Designing a minibinder against a thiamine-binding protein domain

The site on this target, a thiamine-binding protein domain-containing protein, posed a mixed chemical problem. A helix displayed hydrophobic side chains among glutamates, while the strand beside it offered backbone hydrogen bonds flanked by charged residues. A binder had to cover the oily surface while accommodating polar groups that would otherwise face water.

Target sequence: MPIAELTVVPLGTKETSLSKYVADCHQILKEQDKVEYQLTPMGTVLEGDLEDIFAITQKMHEVPFENGALRVTTSLKIDDRRDKKGSMKQKLDSVESKLK

Starting minibinder, 93 residues: GFREAAEEAVREMLEAIAKSGLPLPVSVEIEGTRLSVEITADDPTAEVRERVFSFQSNLAMSLIRRYKEGNMVIDIVYKASDGGEDDMHVEVQ

The predicted pose of the binder on its target:
Amino acid sequence: MPIAELTVVPLGTKETSLSKYVADCHQILKEQDKVEYQLTPMGTVLEGDLEDIFAITQKMHEVPFENGALRVTTSLKIDDRRDKKGSMKQKLDSVESKLK
Amino acid sequence: GFREAAEEAVREMLEAIAKSGLPLPVSVEIEGTRLSVEITADDPTAEVRERVFSFQSNLAMSLIRRYKEGNMVIDIVYKASDGGEDDMHVEVQ
């Protein structure tokens, strides 16, 4: 299950209070059940399928524009579990040294 | 490898943009495991911005699904003639 850290940075909003952005985004997250989430001081941690993560990202990306922002930068840091499976195989060089 | 995966993901996005009928010029750069894309619009509306974000999201998802061999960075910038700008920055591990 992919895990992502989402950060949305608005510019040019009339309301720049972090608490209003957090409250609006929290309401969006509470009204869905496809993505597990945790709010942090630095952003939002999401866990779910990629499609669901990007769908919720779009909703959260729009919140600053609804509050008057002119530009929005959205950053996702994604840990994709399929890459972890490949890494485990290579890191499980716990198989004894099988030399060719 | 990454270049082939990125090229296929970009081709899919360009086809989707063409089908949309929106005049959205695109420039693309692939270096190492970094894909950089710039999408521009002359007549931005809220609807166009939202559709562009969907193109950006679909591009990123397509590439993530196609390339599973290592880390990558995806930068997609939307620039509008009215000074509006949306950036999507994705790091995958």
């Amino acid at each position: 299950m992919p895990i992502a850290e989402l950060t949305v940075v608005p510019l040019g909003t009339k309301e720049t209070s972090l608490s209003k952005y957090v409250a609006d985004c929290h309401q969006i997250l509470k009204e869905q059940d496809k993505v597990e989430y945790q709010l942090t001081p630095m952003g939002t941690v999401l866990e779910g399928d990629l499609e669901d993560i990007f769908a919720i990202t779009q909703k959260m990306h729009e919140v600053p524009f609804e509050n008057g922002a002119l530009r929005v930068t959205t950053s996702l840091k994604i840990d994709d579990r399929r890459d972890k499976k490949g890494s485990m195989k290579q890191k499980l060089d716990s198989v004894e040294s099988k030399l060719k | 490898g990454f270049r082939e995966a990125a090229e296929e993901a970009v081709r899919e996005m360009l086809e989707a943009i063409a089908k949309s009928g929106l005049p959205l010029p695109v420039s693309v750069e692939i270096e190492g495991t970094r894909l950089s894309v710039e999408i521009t619009a002359d007549d931005p509306t809220a609807e166009v911005r939202e559709r562009v974000f969907s193109f950006q999201s679909n591009l990123a998802m397509s590439l993530i699904r196609r390339y599973k061999e290592g880390n990558m960075v995806i930068d997609i910038v939307y620039k509008a003639s009215d000074g509006g700008e949306d950036d999507m920055h994705v790091e995958v591990q």

All structures and changes in binding described here were predicted by computation, not observed in experiments.

The starting design laid its second helix against the target's helix and paired its fourth strand with the target's strand. Each variant was built from the parent, meaning the best design up to that point. Edited residues always belong to the binder, and target residues are identified as such.

The first variant changed Lys68 to Leu, Met88 to Leu and Gln93 to Glu. Lys68 had touched target Arg82, Met88 had met target Phe54, and Gln93 had paired with the backbone of target Ile78 and Asp80. It was a far poorer predicted binder. The binder sat differently, with Leu88 on target Leu11 and Glu93 grazing target Ser17 and Ser19, suggesting that the combination had undermined the original strand pairing.

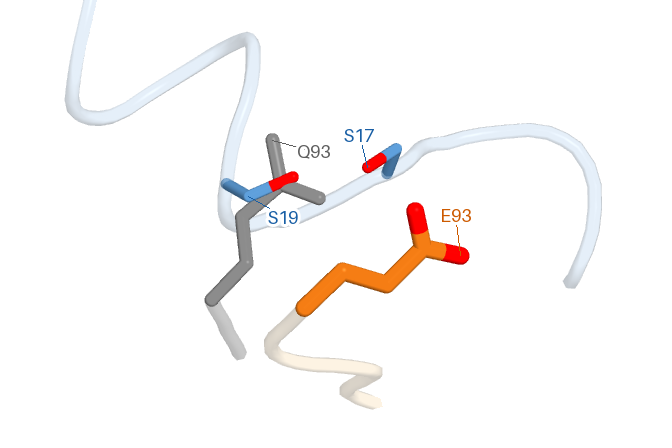
Gln93 to Glu near target Ser17 and Ser19, with the old binder laid onto the new pose, the old side chain gray, the new one orange and target residues blue. These views use one predicted model apiece and draw its polar contacts as dashes; the discussion ignores those that don't recur across predictions.

Next came Phe53 to Lys, Met61 to Ala and Glu85 to Gln. On the target, Phe53 had covered Thr57, Gln58 and His61, Met61 had covered Leu50, Glu51 and Phe54, and Glu85 had formed a salt bridge with Arg71. By the score, this variant was far inferior. It could not be placed reliably, perhaps because two large hydrophobic side chains were lost together.

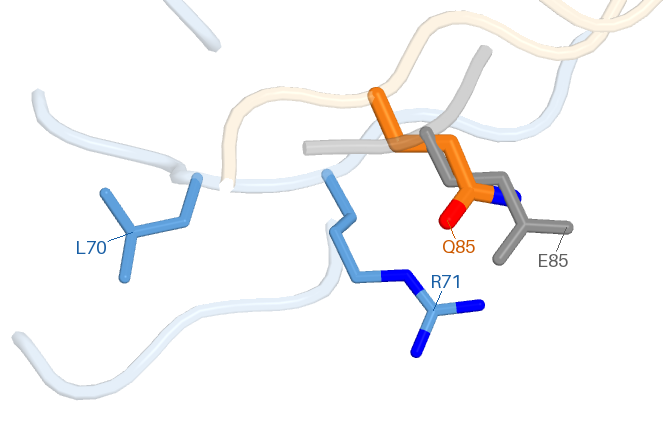
Glu85 to Gln beside target Leu70 and Arg71.

The third variant combined Arg49 to Lys, Glu50 to Asp and Glu69 to Arg. Arg49 had bridged to target Glu62 and rested on target Phe65, Glu50 had met target Gln58 and Glu62, and Glu69 had no lasting partner. The result was a poorer predicted binder. Lys49 lost its hold, while Asp50 remained near the like charge of target Glu62. The shorter side chains probably gave up useful contacts without relieving the repulsion.

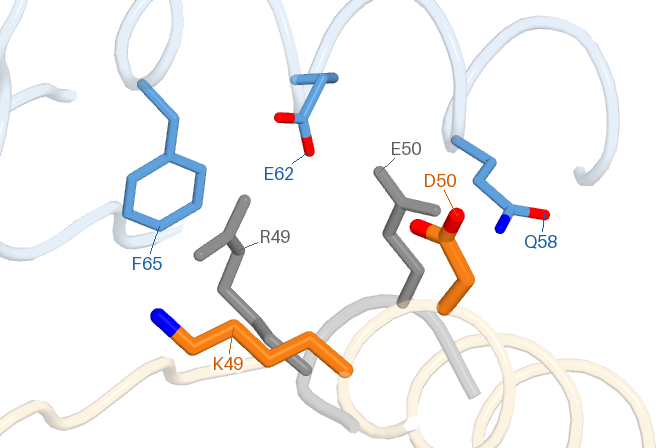
Glu50 to Asp and Arg49 to Lys, with target Gln58, Glu62 and Phe65.

Arg34 to Lys, Arg65 to Glu and Asp87 to Arg followed. Arg34 had no stable contact, Arg65 only glancing ones, and Asp87 had paired with the backbone of target Val72 and Thr74. The score was essentially unchanged, so the parent stayed. Arg87 kept the pairing, as might be expected of hydrogen bonds that do not use the side chain.

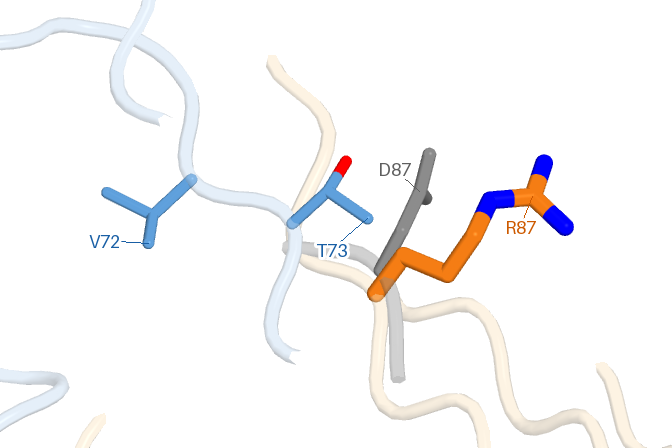
Asp87 to Arg across from target Val72 and Thr73.

Another variant changed Glu50 to Ala, Met61 to Ser and Lys68 to Leu, replacing side chains that had rested on target Glu62, the patch around target Phe54, and target Arg82, respectively. It was much inferior by the score. Ala50 kept a backbone hydrogen bond to target Gln58, but Ser61 only brushed target Phe54 and Leu68 hardly reached target Arg82. Uncovering the hydrophobic patch was one plausible cost.

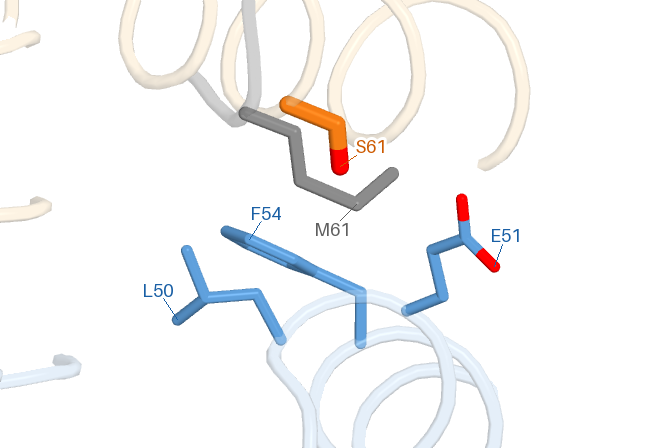
Met61 to Ser facing target Leu50, Glu51 and Phe54.

The sixth variant carried Lys68 to Arg, Asp87 to Lys and Glu91 to Met. The old residues had lain against target Arg82, Thr73 and Lys77, respectively. It was a comparable predicted binder and was not kept. Both strand positions held their backbone pairing, and Arg68 added a salt bridge to target Asp80, possibly offset by the nearby positive charge of target Arg82.

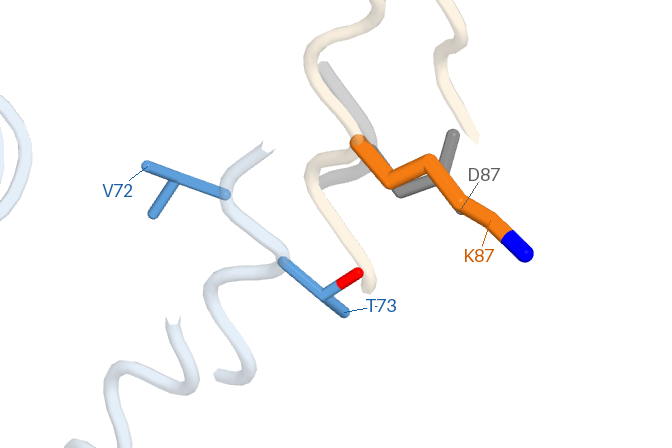
Asp87 to Lys alongside target Val72 and Thr73.

Glu50 to Gln, Met61 to Ile and Asp87 to Thr were tried together. Glu50 had sat near the negative charge of target Glu62, Met61 on the hydrophobic patch, and Asp87 along the target's strand. This was a better predicted binder, and it became the parent. Gln50 hydrogen-bonded to target Glu62, Ile61 and Thr87 preserved the earlier contacts, and binder Lys68 gained a salt bridge to target Asp80. Turning a repulsion into a hydrogen bond was a likely benefit, although no variant isolated that edit.

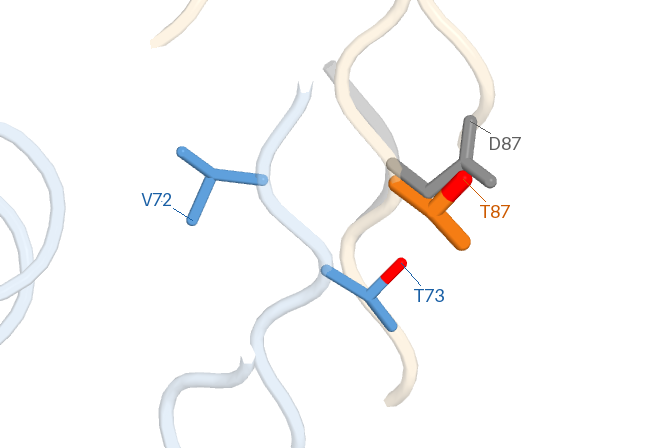
Asp87 to Thr next to target Val72 and Thr73.

The new parent received Ile61 to Met, Glu85 to Arg and Thr87 to Asp, at positions touching the hydrophobic patch, target Arg71 and target Thr73. The variant scored about level and was set aside. Met61 covered the same patch, Arg85 paired with the backbone of target Val72, and Asp87 bridged to target Arg71. With two earlier edits reversed, this hinted that Gln50 mattered, though Arg85 could have masked a loss.

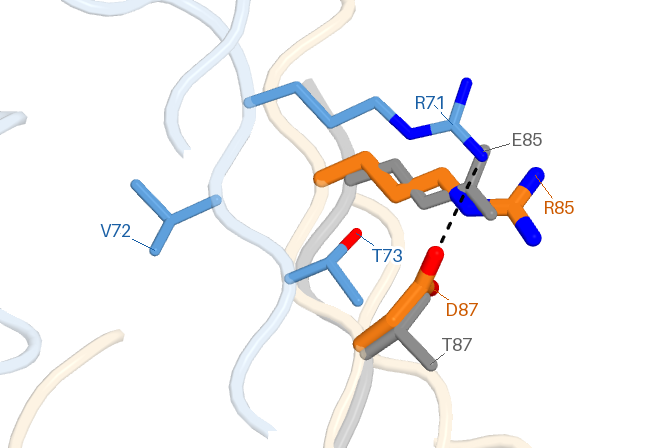
Thr87 to Asp and Glu85 to Arg, with target Arg71, Val72 and Thr73.

The ninth variant changed Ile64 to Val, Lys68 to Val and Val90 to Pro. On the target, Ile64 had touched Leu50 and Phe54, Lys68 had bridged to Asp80, and Val90 had nestled among Phe54, Leu76 and Ile78. A much poorer predicted binder resulted. The binder shifted, the salt bridge vanished, and Pro90 found no regular partner. Proline fits strands badly and may have distorted this one.

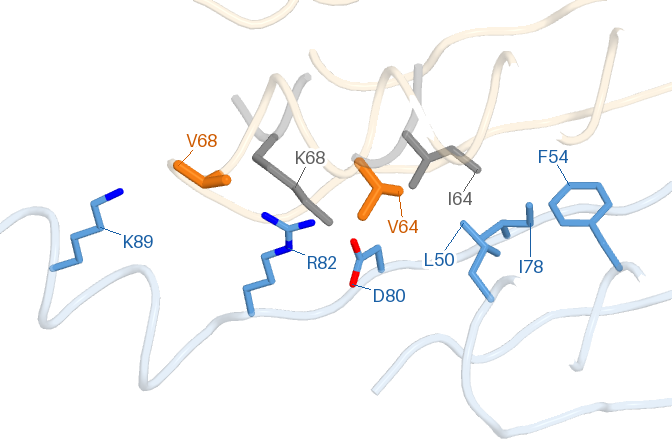
Ile64 to Val and Lys68 to Val near target Leu50, Phe54, Asp80 and Arg82.

Gln50 to Tyr, Ile61 to Asn and Lys68 to Asn replaced the partners of target Glu62, the hydrophobic patch and target Asp80. The variant was inferior by the score. Tyr50 leaned on target Gln58, Asn61 retained only target Phe54, and the salt bridges from binder positions 65 and 68 disappeared. A small polar amide probably covered the patch less well than isoleucine.

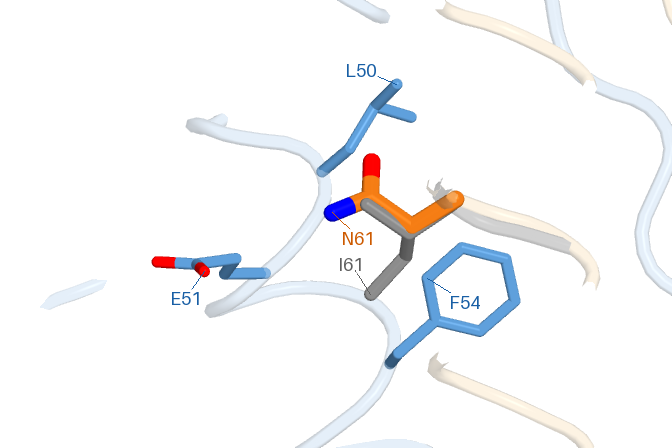
Ile61 to Asn opposite target Leu50, Glu51 and Phe54.

Then came Arg49 to Lys, Glu69 to Val and Glu91 to Lys. Arg49 had engaged target Glu62 and Phe65, Glu69 had skimmed target Gly86 and Gln90, and Glu91 had lain against target Lys77. This made a far poorer predicted binder. Lys49 again lost contact, Lys91 kept only its backbone bonds, and binder Gln50 lost its hydrogen bond to target Glu62. Positive charge alone apparently could not replace arginine's reach and flat tip.

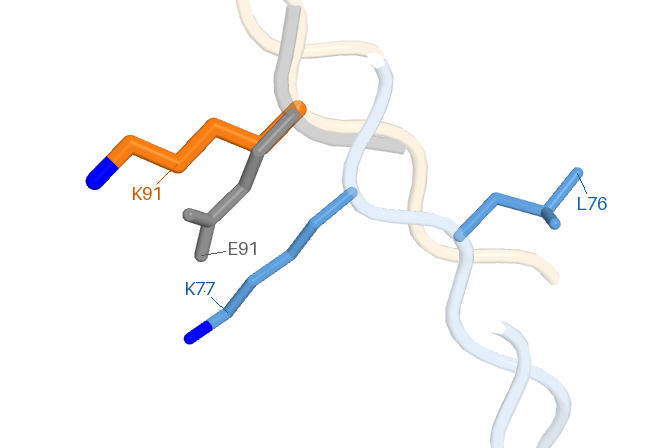
Glu91 to Lys beside target Leu76 and Lys77.

The twelfth variant changed Glu85 to Asp, Val90 to Met and Val92 to Met. On the target, Glu85 had touched Arg71, Val90 had met Phe54, Leu76 and Ile78, and Val92 had just reached Ile78. By the score it was greatly inferior. Met92 took over target Ile78 from position 90, and binder Ile64 left target Phe54, so the added bulk may have disturbed the neighboring fit.

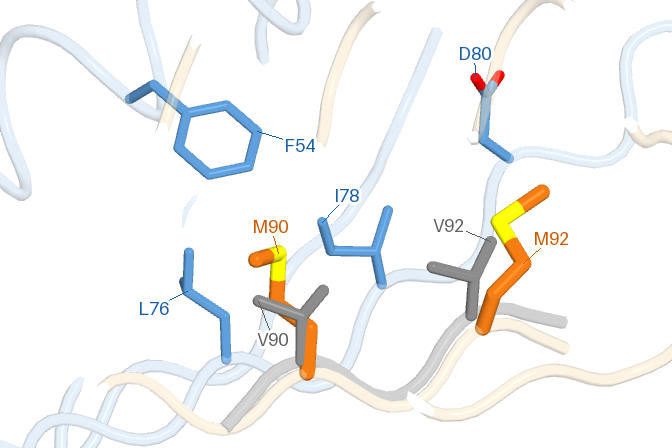
Val90 to Met and Val92 to Met, with target Phe54, Leu76, Ile78 and Asp80.

Arg49 to Val, Glu85 to Leu and Glu91 to Tyr replaced charged residues that had met target Glu62, Arg71 and Lys77, respectively. The variant was a much poorer predicted binder. Tyr91 maintained the old contacts, but Val49 and Leu85 scarcely reached the target. Loss of the Arg49 salt bridge was again a likely contributor.

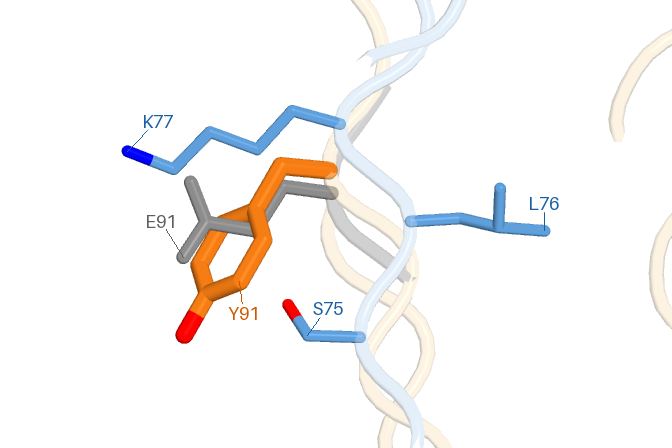
Glu91 to Tyr along target Ser75, Leu76 and Lys77.

Phe53 to Leu was paired with Arg65 to Val. Phe53 had spanned target Thr57, Gln58 and His61, and in this parent Arg65 had formed a salt bridge with target Glu51. The pair proved far inferior by the score. No dependable complex emerged, so there were no new contacts to explain the drop.

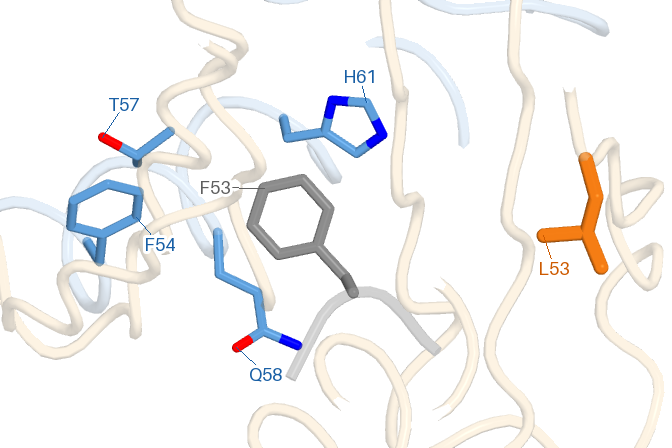
Phe53 to Leu near target Phe54, Thr57, Gln58 and His61, with the variant laid onto the parent's pose.

Ala60 to Phe and Val90 to Arg altered two neighbors of target Phe54, of which Val90 had also touched target Leu76 and Ile78. This was a far poorer predicted binder, and its placement was uncertain. A bulky ring and a long charged side chain probably could not both fit into this snug hydrophobic region.

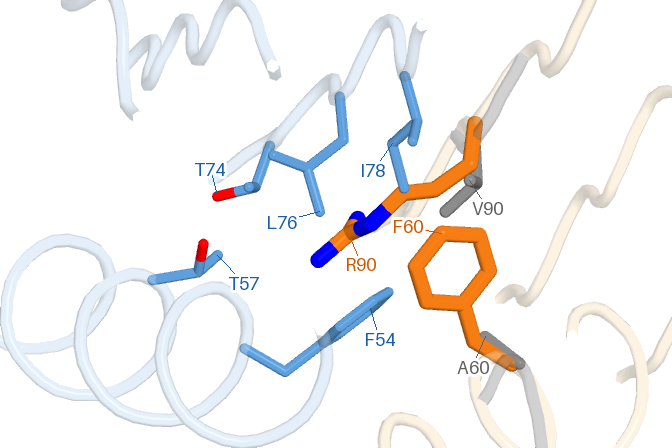
Val90 to Arg and Ala60 to Phe near target Phe54, Leu76 and Ile78, with the variant laid onto the parent's pose.

The sixteenth variant changed Glu85 to Arg and Asp86 to Ala. Glu85 had rested on target Arg71, while Asp86 had hydrogen-bonded to target His61 and touched target Phe65. Superior by the score, it became the parent. Arg85 made backbone bonds with target Leu70 and Val72 despite the like charge of target Arg71, Ala86 sat on target Phe65, and binder Met88 regained target Phe54. Since Arg85 had appeared earlier without a net gain, removing a charge beside the aromatic ring may have helped, though neither edit was tested alone.

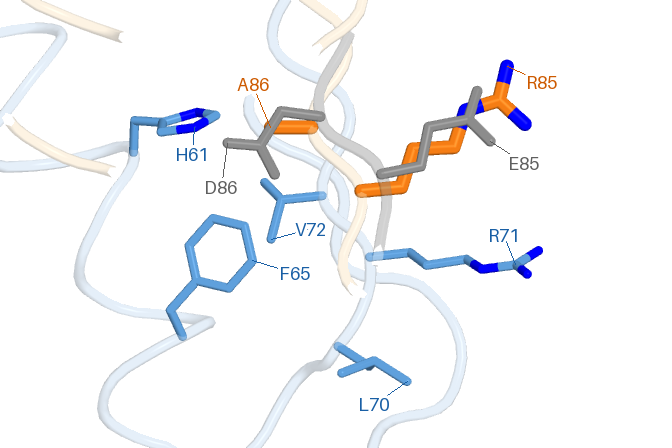
Glu85 to Arg and Asp86 to Ala, with target His61, Phe65, Leu70, Arg71 and Val72.

Two loop edits followed, Lys68 to Arg and Asn71 to Pro. Lys68 had been near target Arg82, and Asn71 had no persistent contact. The variant was an equivalent predicted binder and was not carried forward. Arg68 once more bridged to target Asp80 while lying against target Arg82, so attraction and repulsion may have canceled.

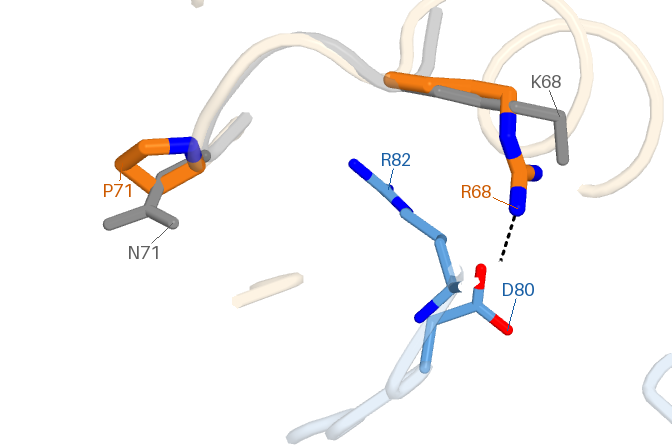
Lys68 to Arg and Asn71 to Pro, with target Asp80 and Arg82.

Phe53 to Leu was then combined with Met88 to Leu. Phe53 had covered target Thr57, Gln58 and His61, and Met88 had reached target Phe54. The outcome was a poorer predicted binder. Leu53 no longer touched target Thr57, and Leu88 met target Thr74 instead of Phe54. Leucine seemed to lack the reach of the residues it replaced.

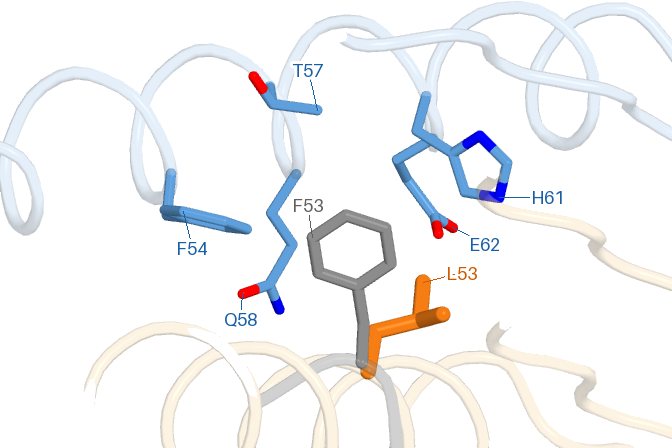
Phe53 to Leu against target Thr57, Gln58 and His61.

Gln50 to Trp came with Ile64 to Val. Gln50 had hydrogen-bonded to target Gln58 and Glu62, and Ile64 had touched target Leu50 and Phe54. The variant was far inferior by the score and yielded no trustworthy bound structure. Crowding by tryptophan and reduced coverage by valine were both possible causes.

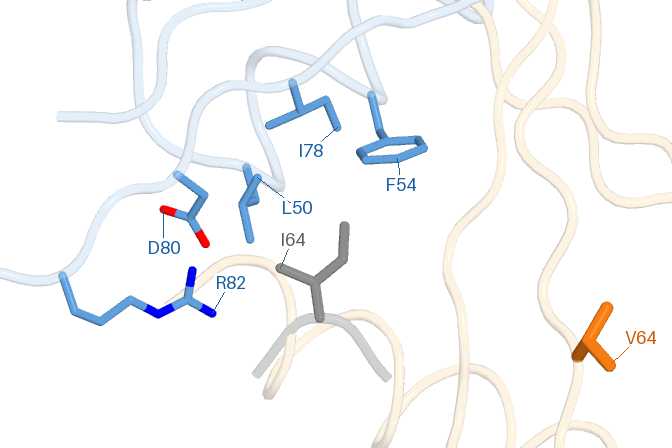
Ile64 to Val near target Leu50, Phe54 and Ile78, with the variant laid onto the parent's pose.

The best design overall was the sixteenth variant, a better predicted binder than the start, with a confidently modelled interface. It carried Glu50 to Gln, Met61 to Ile, Glu85 to Arg, Asp86 to Ala and Asp87 to Thr.

Final sequence: GFREAAEEAVREMLEAIAKSGLPLPVSVEIEGTRLSVEITADDPTAEVRQRVFSFQSNLAISLIRRYKEGNMVIDIVYKASDGGRATMHVEVQ

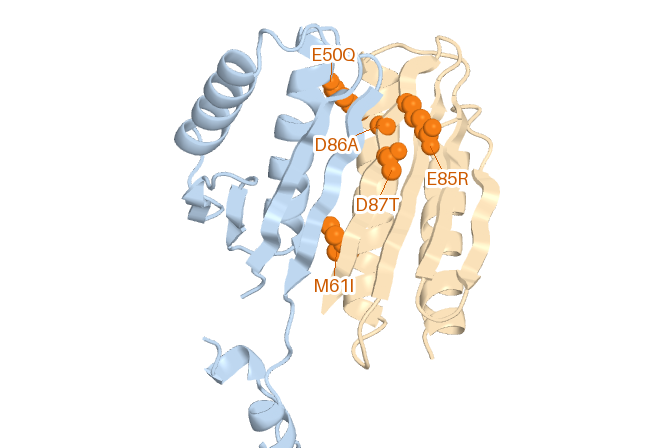
The whole final complex, with the target pale blue, the binder pale orange and side chains that differ from the start as orange spheres.

The predictions favored a binder that surrounded target Phe54 with closely fitting, mostly hydrophobic residues: Ser57, Ala60, Ile or Met at 61, Ile64, Met88 and Val90. Further along the binder's helix, they favored aromatic Phe53, Arg49 reaching target Glu62 and Phe65, and neutral Gln50 hydrogen-bonding to that same glutamate. On the binder's strand, they favored backbone pairing through positions 85, 87, 89, 91 and 93, with wide side-chain freedom at 87 and with Arg85 accompanied by small, uncharged Ala86.

They disfavored variants that shortened binder residue 49, removed the ring at 53, made 61 small or polar, trimmed 64, or put proline or a long side chain at 90. Because the edits came in groups, these preferences remained inferences. Taken together, they pointed to preserving the hydrophobic fit and strand pairing first, then replacing acidic binder residues that faced acidic or aromatic parts of the target.